User: An exposed phenylalanine sits on a strand of my target, near a glycine-lined surface and an acidic patch. The target is the Sesamum transposon Tf2-11 polyprotein, possibly just one domain of it.

Target sequence: MVTDPVLALPDMSKPFVVETDASDFALGGVLMQDGHPVAFESRKLKDVERRYSVHEKELLAVVHYLRLWRYYLLGSPFVVKTDNTAVSHFMTQPKLTSRQTRWQELLSEFHFVLEYRAGSSNHVADALSRMRT

Starting minibinder, 74 residues: MSWIEASAEKMMETMKKSDKEEFEFFLRFVARTIGKEDAKEFVKILRKYLKKYDPEKYEEVKDVLDEVEKELNQ

Predicted structure:
Amino acid sequence: MVTDPVLALPDMSKPFVVETDASDFALGGVLMQDGHPVAFESRKLKDVERRYSVHEKELLAVVHYLRLWRYYLLGSPFVVKTDNTAVSHFMTQPKLTSRQTRWQELLSEFHFVLEYRAGSSNHVADALSRMRT
Amino acid sequence: MSWIEASAEKMMETMKKSDKEEFEFFLRFVARTIGKEDAKEFVKILRKYLKKYDPEKYEEVKDVLDEVEKELNQ
């Protein structure tokens, strides 16, 4: 059997959590369920992506991993954990660049709640109100 | 096989061609994600797998493994 190691079998009836992060040179993502990983992945930033701002790199990480794990994430609410407020700010901006508009369109297919590692529950409440509409 | 053992094997595969900075970033990210106690076991198993299956990578990153393990034990 030619396979990557299986972390844990996913249960499609239970919620997922996506945790993401970005550095100056790479993205990281973990797909979690029941308190442990189902999948994780890392990739290097492309040359153009390394020139993005810190906030844009964090947004890219979210966009990348939601696209990567779309099969698991479409159709049910899930949680996205990040340690940056850029996603919340991005979702409320009145004016976006062409790139940000494309990212907003991709993210609009998903129903998720934002949770921030800085311990702020205020951002969770904001994301929940979006999902209910 | 435990999910921690499977995770360590996947980490080794994912990072096979990584440089040291990329390895450190992802190791710290995974450790933070799975939590302190599980991360201690993860690092132990990852070190064992690297020593056995990719000793060149182990020599490149052993100081990173040592530093992360020290932080987890604080």

How do they meet?

Model: The binder's first helix covers that residue, target Phe40. Its second crosses target Gly28 and Gly29 and reaches target Glu19 and Asp21. All structures and outcomes here are computed, not measured. Residues belong to the binder unless labelled as the target's.

User: Lys10 forms a salt bridge with target Asp4 and touches target Leu7 and Phe40, while Glu22 touches target Lys44. Which way does p.Lys10His + p.Glu22His shift affinity?

Model: Upward; predicted affinity rises, and this mutant becomes the current lead. His10 loses the salt bridge but hydrogen-bonds to the backbone of target Phe40 and reaches target Pro5. His22 hydrogen-bonds to target Ser42 and lies along target Arg43 and Lys44. The new hydrogen bonds may explain the gain, though neither replacement can be credited alone.

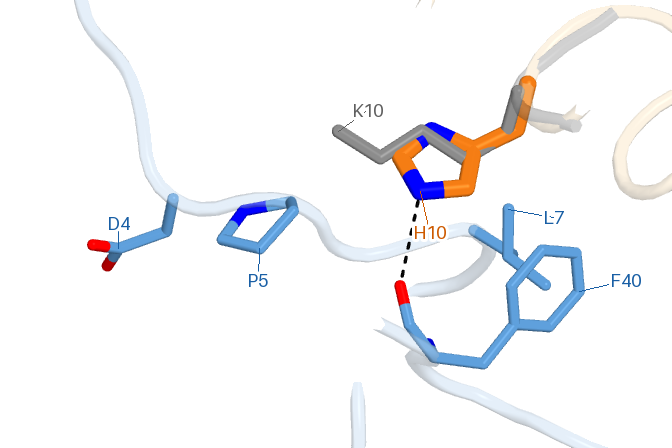
p.Lys10His, with the old side chain gray, the new one orange, and target Asp4, Pro5, Leu7 and Phe40 blue. Only one of the repeated predictions is pictured each time, with dashes for its possible hydrogen bonds; the text counts only contacts that most of the models share.

User: Ser7 rests against target Phe40, and His22 bonds to target Ser42. Does p.Ser7Ala + p.His22Glu favour binding?

Model: It disfavours predicted binding. Ala7 still meets target Phe40, but Glu22 keeps only target Lys44. The lost hydrogen bond is a plausible cause, although Ala7 may contribute.

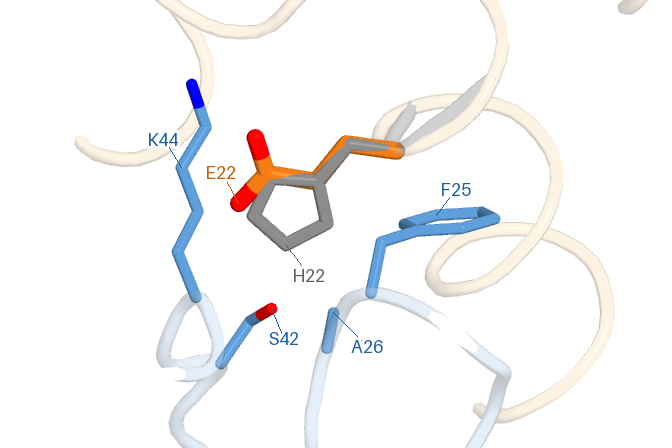
p.His22Glu near target Ser42 and Lys44, with the old binder overlaid on the new pose.

User: Asp19, in a loop, pairs with target Lys44, and Ile34 touches target Pro37. Is p.Asp19Phe + p.Ile34Arg worth pursuing?

Model: No, it is predicted to bind far worse. No reliable arrangement of the complex emerges, so new contacts are unknown. Removing a salt bridge and putting charge at a nonpolar contact could both hurt.

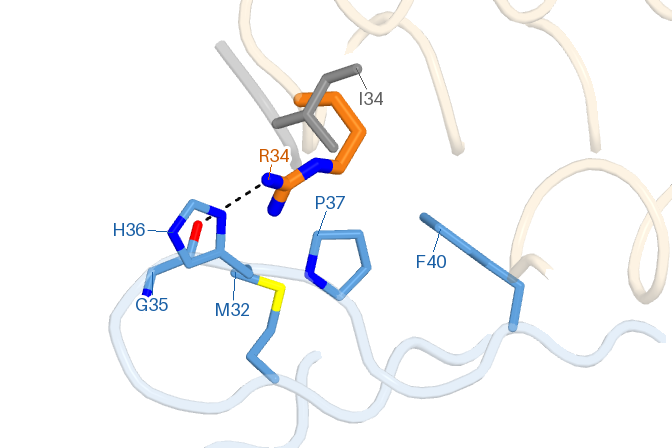
p.Ile34Arg with target Met32, Pro37 and Phe40.

User: Ser7 touches target Phe40, while Arg32 forms salt bridges with target Glu19 and Asp21. How would you categorise p.Ser7Asp + p.Arg32Tyr?

Model: Strongly affinity-reducing, by prediction. Tyr32 finds no lasting contact, and Asp7 puts a carboxylate against target Phe40. Abandoning the acidic patch and placing charge beside a ring are both plausible costs.

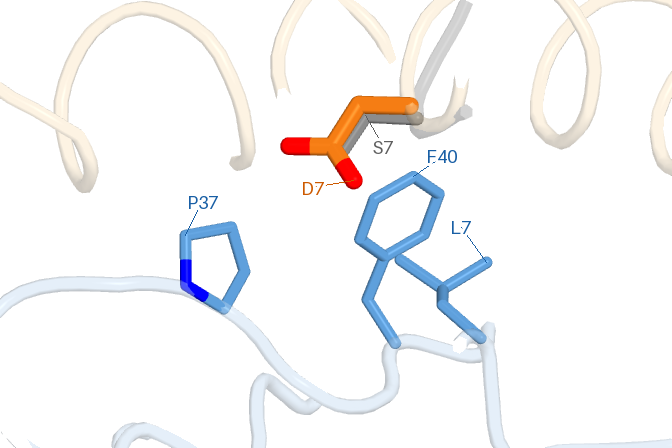
p.Ser7Asp with target Leu7, Pro37 and Phe40.

User: Phe26 lies across target Phe40, Glu41 and Ser42. What does p.Phe26Tyr do to affinity?

Model: It reduces modelled affinity. Tyr26 keeps those neighbours, while Thr33 loses target Met32. The contacts explain little, but the hydroxyl may be partly buried without a partner.

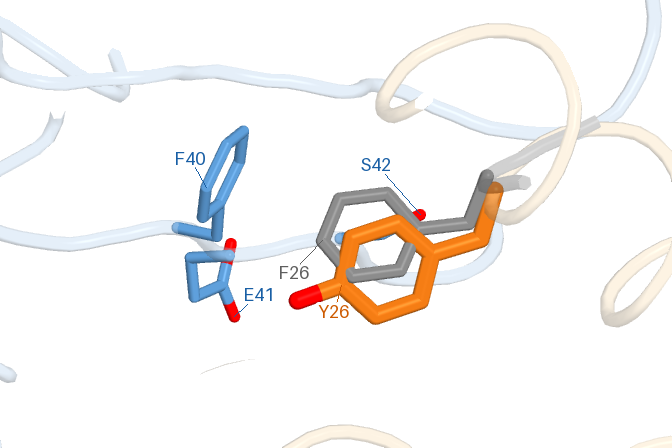
p.Phe26Tyr with target Phe40, Glu41 and Ser42.

User: Thr14, in the first helix, has no stable target contact. Would you estimate that p.Thr14Gln strengthens, weakens or preserves binding?

Model: Preserves it, by this estimate. Gln14 hydrogen-bonds to the backbone of target Phe40 and Ser42, while His10 loses target Pro5. The new bonds may only repay the cost of displacing water and fixing a flexible side chain. The current lead keeps Thr14.

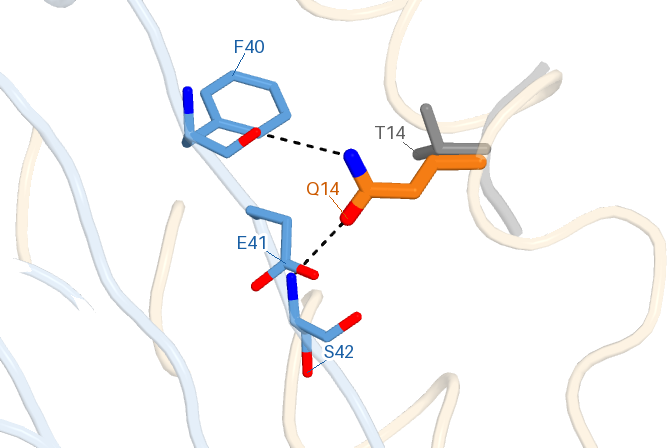
p.Thr14Gln with target Phe40, Glu41 and Ser42.

User: Glu60, in the fourth helix, has no target partner. Which way does p.Glu60Gln move affinity?

Model: Neither direction; predicted affinity is about unchanged. Gln60 also sits away from the target, where losing a charge probably matters little.

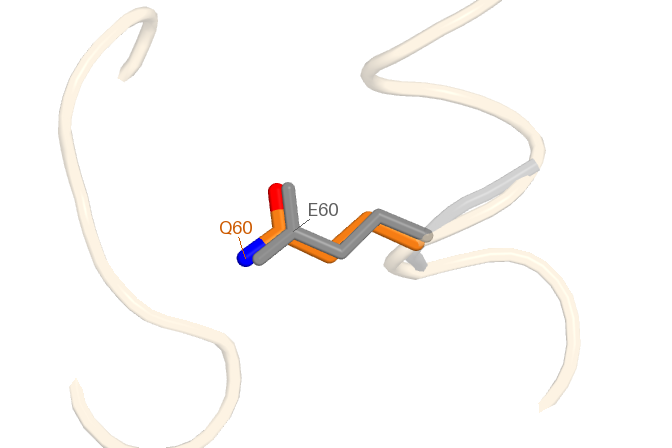
p.Glu60Gln, with no target residue near enough to draw.

User: Ser7 meets target Phe40, and Thr33 sits against target Glu19, Val30 and Met32. Does p.Ser7Val + p.Thr33Tyr favour binding?

Model: It disfavours binding in the model. Val7 adds target Leu7, and Tyr33 trades target Met32 for target Phe40 and Arg117. Nearby, Ile34 leaves target Pro37 and Phe29 leaves target Glu19. Extra bulk at either position may disturb how the second helix sits.

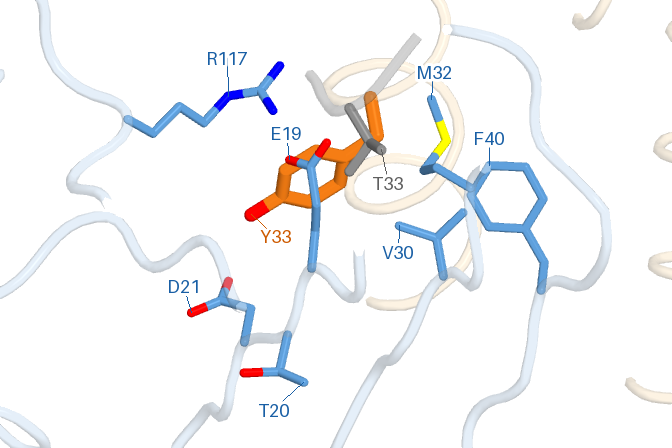
p.Thr33Tyr with target Glu19, Val30, Met32, Phe40 and Arg117.

User: Phe29 covers target Glu19 through Asp21 and target Gly28 through Val30. Is p.Phe29Leu worth pursuing?

Model: Yes, it is predicted to bind better, and it joins both histidines in the current lead. Leu29 touches only target Asp21 and Gly28, while Thr33 gains a hydrogen bond to target Glu19. Removing the rigid ring may let the helix settle more comfortably on the strands, despite the smaller footprint.

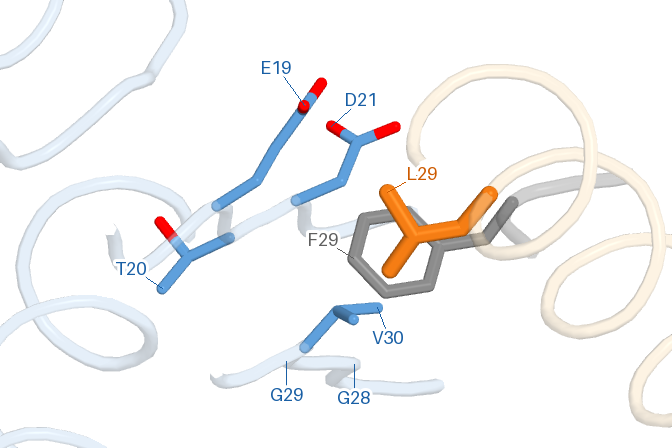
p.Phe29Leu with target Glu19, Asp21, Gly28 and Val30.

User: Glu9, in the first helix, makes no lasting target contact. Categorise p.Glu9Trp.

Model: Affinity-neutral, as computed. Trp9 finds no partner either, so its large ring presumably has nothing to bury itself against.

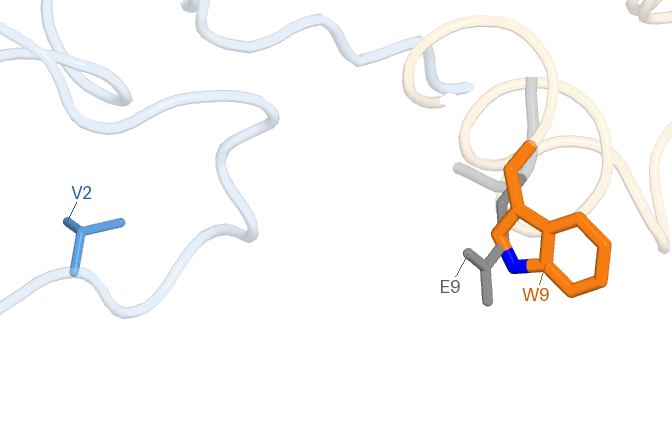
p.Glu9Trp with target Val2.

User: Binder Phe25 spreads over target Asp21 through Ser23 and target Phe25 through Gly28. What does p.Phe25Trp do to affinity?

Model: It leaves predicted affinity about where it is. Trp25 covers the same residues, suggesting that this surface accepts a larger ring without rewarding it. The current lead keeps phenylalanine.

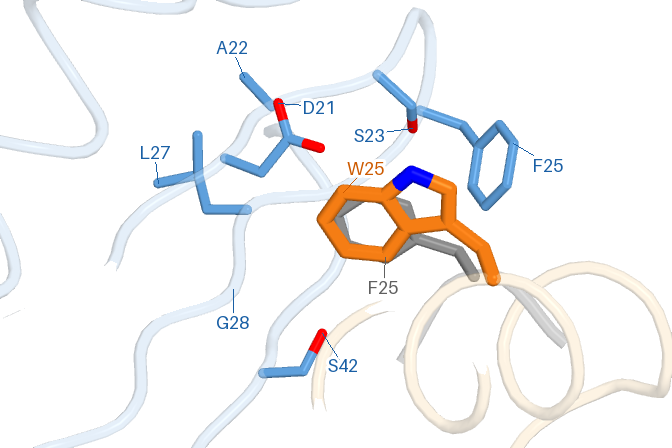
p.Phe25Trp with target Asp21, Ser23, Phe25 and Gly28.

User: His22 bonds to target Ser42 and touches target Arg43 and Lys44. What is your best estimate for p.His22Gln?

Model: Binding is preserved, by this estimate. Gln22 loses target Arg43 but keeps target Lys44 and the hydrogen bond. Glutamate here lacks that bond, which suggests the bond matters more than the ring. His22 stays.

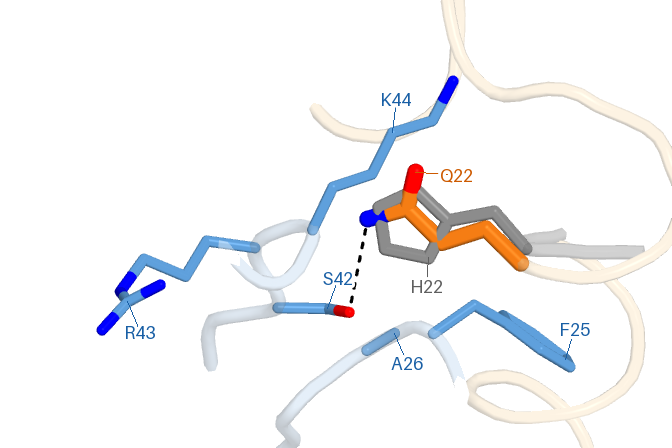
p.His22Gln with target Ser42, Arg43 and Lys44.

User: Ser7 touches only target Phe40. Predict the direction for p.Ser7Trp.

Model: Downward; predicted affinity drops sharply. Trp7 adds target Leu7, Pro37 and Val38 and bonds to the backbone of target Pro37, but His10 loses its hydrogen bond to target Phe40. The bulky ring probably wedges the first helix out of position.

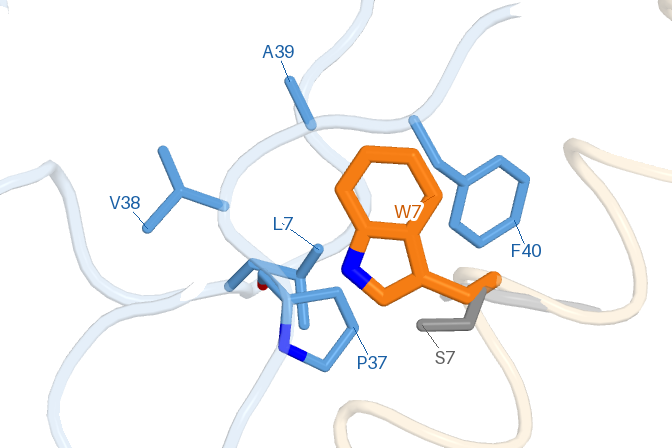
p.Ser7Trp with target Leu7, Pro37, Val38 and Phe40.

User: Glu9 has no steady partner, and Glu21 leans on target Phe25. Does p.Glu9Ile + p.Glu21Asp favour or disfavour binding?

Model: It does neither, in the model. Ile9 stays out of contact, and Asp21 still reaches target Phe25, so the shorter acid seems sufficient.

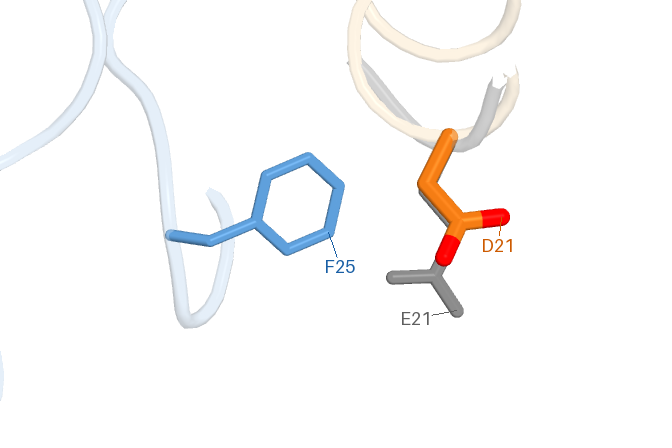
p.Glu21Asp with target Phe25.

User: His22 bonds to target Ser42. Thr33 bonds to target Glu19 and touches target Val30 and Met32. Is p.His22Gln + p.Thr33Ala worth pursuing?

Model: Not for binding, which is predicted to be about unchanged. Gln22 keeps its hydrogen bond. Ala33 still touches target Glu19 and Val30 but loses the bond and target Met32, and binder Phe25 parts from target Phe25. The Thr33 bond thus looks dispensable, and may not explain the gain from Leu29.

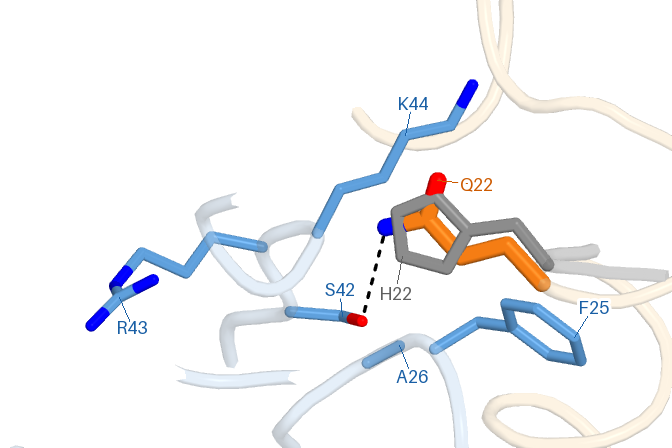
p.His22Gln with target Phe25, Ser42 and Lys44.

User: Leu29 rests on target Asp21 and Gly28. Categorise p.Leu29Tyr.

Model: Affinity-reducing, by a large predicted margin. Tyr29 hydrogen-bonds to the backbone of target Glu19 and Val30. However, binder Phe25 loses target Asp21 and Ala22, and Arg32 loses its salt bridge to target Glu19. A ring here again seems to crowd the interface, at its neighbours' expense.

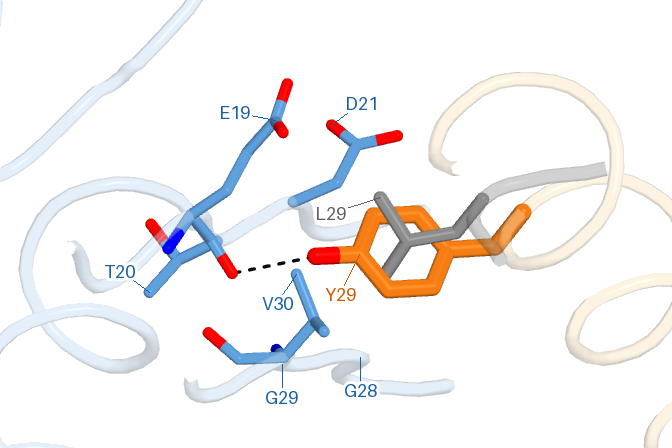
p.Leu29Tyr with target Glu19, Asp21, Gly28 and Val30.

User: Glu9 has no regular contact with the target. What does p.Glu9Met do to affinity?

Model: It leaves expected affinity essentially alone. Met9, like tryptophan and isoleucine here, finds no partner, so this position appears to lie outside the interface.

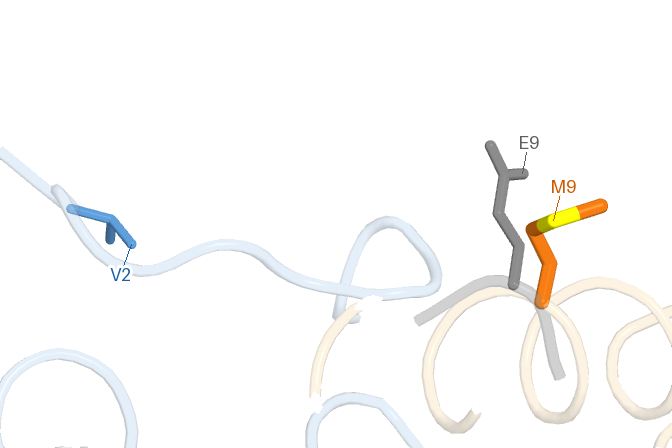
p.Glu9Met with target Val2.

User: Met1 has no stable contact, while Arg32 bridges target Glu19 and Asp21 beside target Arg117. Does p.Met1Glu + p.Arg32Lys strengthen, weaken or preserve binding?

Model: Weakens it greatly, by this estimate. The binder adopts a different pose, with Lys32 just grazing target His123 and Val124 and Glu1 unengaged. Lysine may be unable to span both acids as arginine's broad guanidinium does, though an effect of Glu1 cannot be excluded.

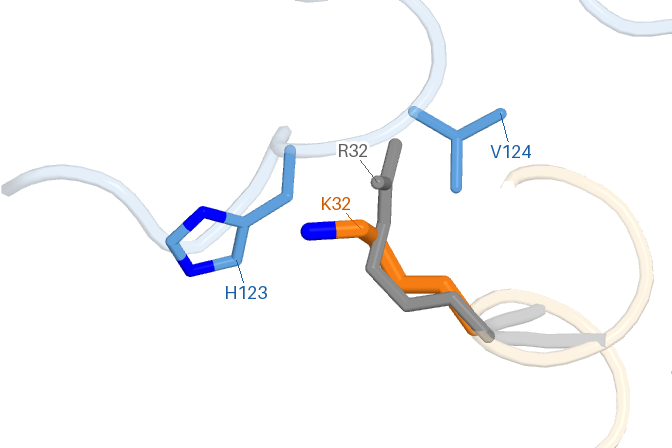
p.Arg32Lys near target His123 and Val124, with the old binder overlaid on the new pose.

User: Leu29 touches target Asp21 and Gly28. Which way does p.Leu29Arg shift affinity?

Model: Neither direction; predicted affinity is about the same. Arg29 forms salt bridges with target Glu19, Asp21 and Asp83, but sits near the like charge of target Arg117. Meanwhile Arg32 loses target Glu19 and Arg117. The flexible chain seems to fit, but the two binder arginines may compete for one patch.

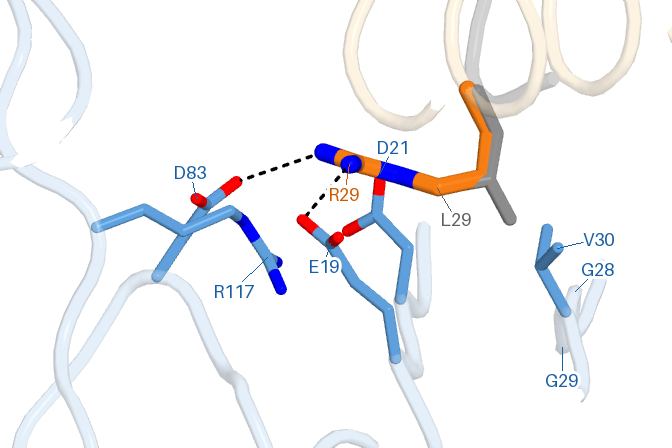
p.Leu29Arg with target Glu19, Asp21, Asp83 and Arg117.

User: Which design comes out best overall?

Model: The one carrying p.Lys10His + p.Glu22His + p.Phe29Leu. It is predicted to bind far better than the start, and its interface is modelled with confidence.

Final sequence: MSWIEASAEHMMETMKKSDKEHFEFFLRLVARTIGKEDAKEFVKILRKYLKKYDPEKYEEVKDVLDEVEKELNQ

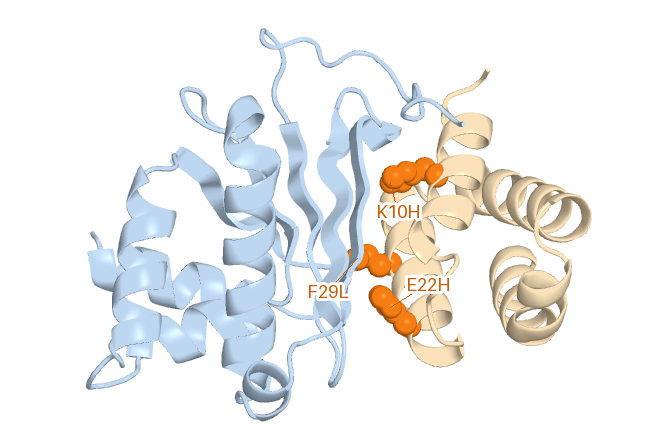
The whole final complex, target pale blue and binder pale orange, with side chains that differ from the start as orange spheres.

User: What does this target want from a binder?

Model: On the first helix, the predictions favour small Ser7, His10 and Met11 around target Phe40, with His10 bonding to its backbone and Trp3 against target His36 and Pro37. In the following loop, Asp19 pairs with target Lys44.

On the second helix, they favour histidine or glutamine at 22 to bond with target Ser42, phenylalanine or tryptophan at 25, and phenylalanine at 26. Position 29 suits a non-aromatic chain, either leucine or arginine. Arg32 spans the acidic patch, threonine or alanine fits at 33, and Ile34 covers target Pro37. The evidence for positions 10, 19, 32, 33 and 34 comes only from paired replacements, and Trp3 and Met11 are untested.

The predictions argue against tryptophan at 7, tyrosine at 26 and aromatic rings at 29, and probably against replacing Arg32. Changes at 9 and 60 offer little. Above all, they favour side chains that fit without disturbing their neighbours' contacts, even when a larger one touches more of the target.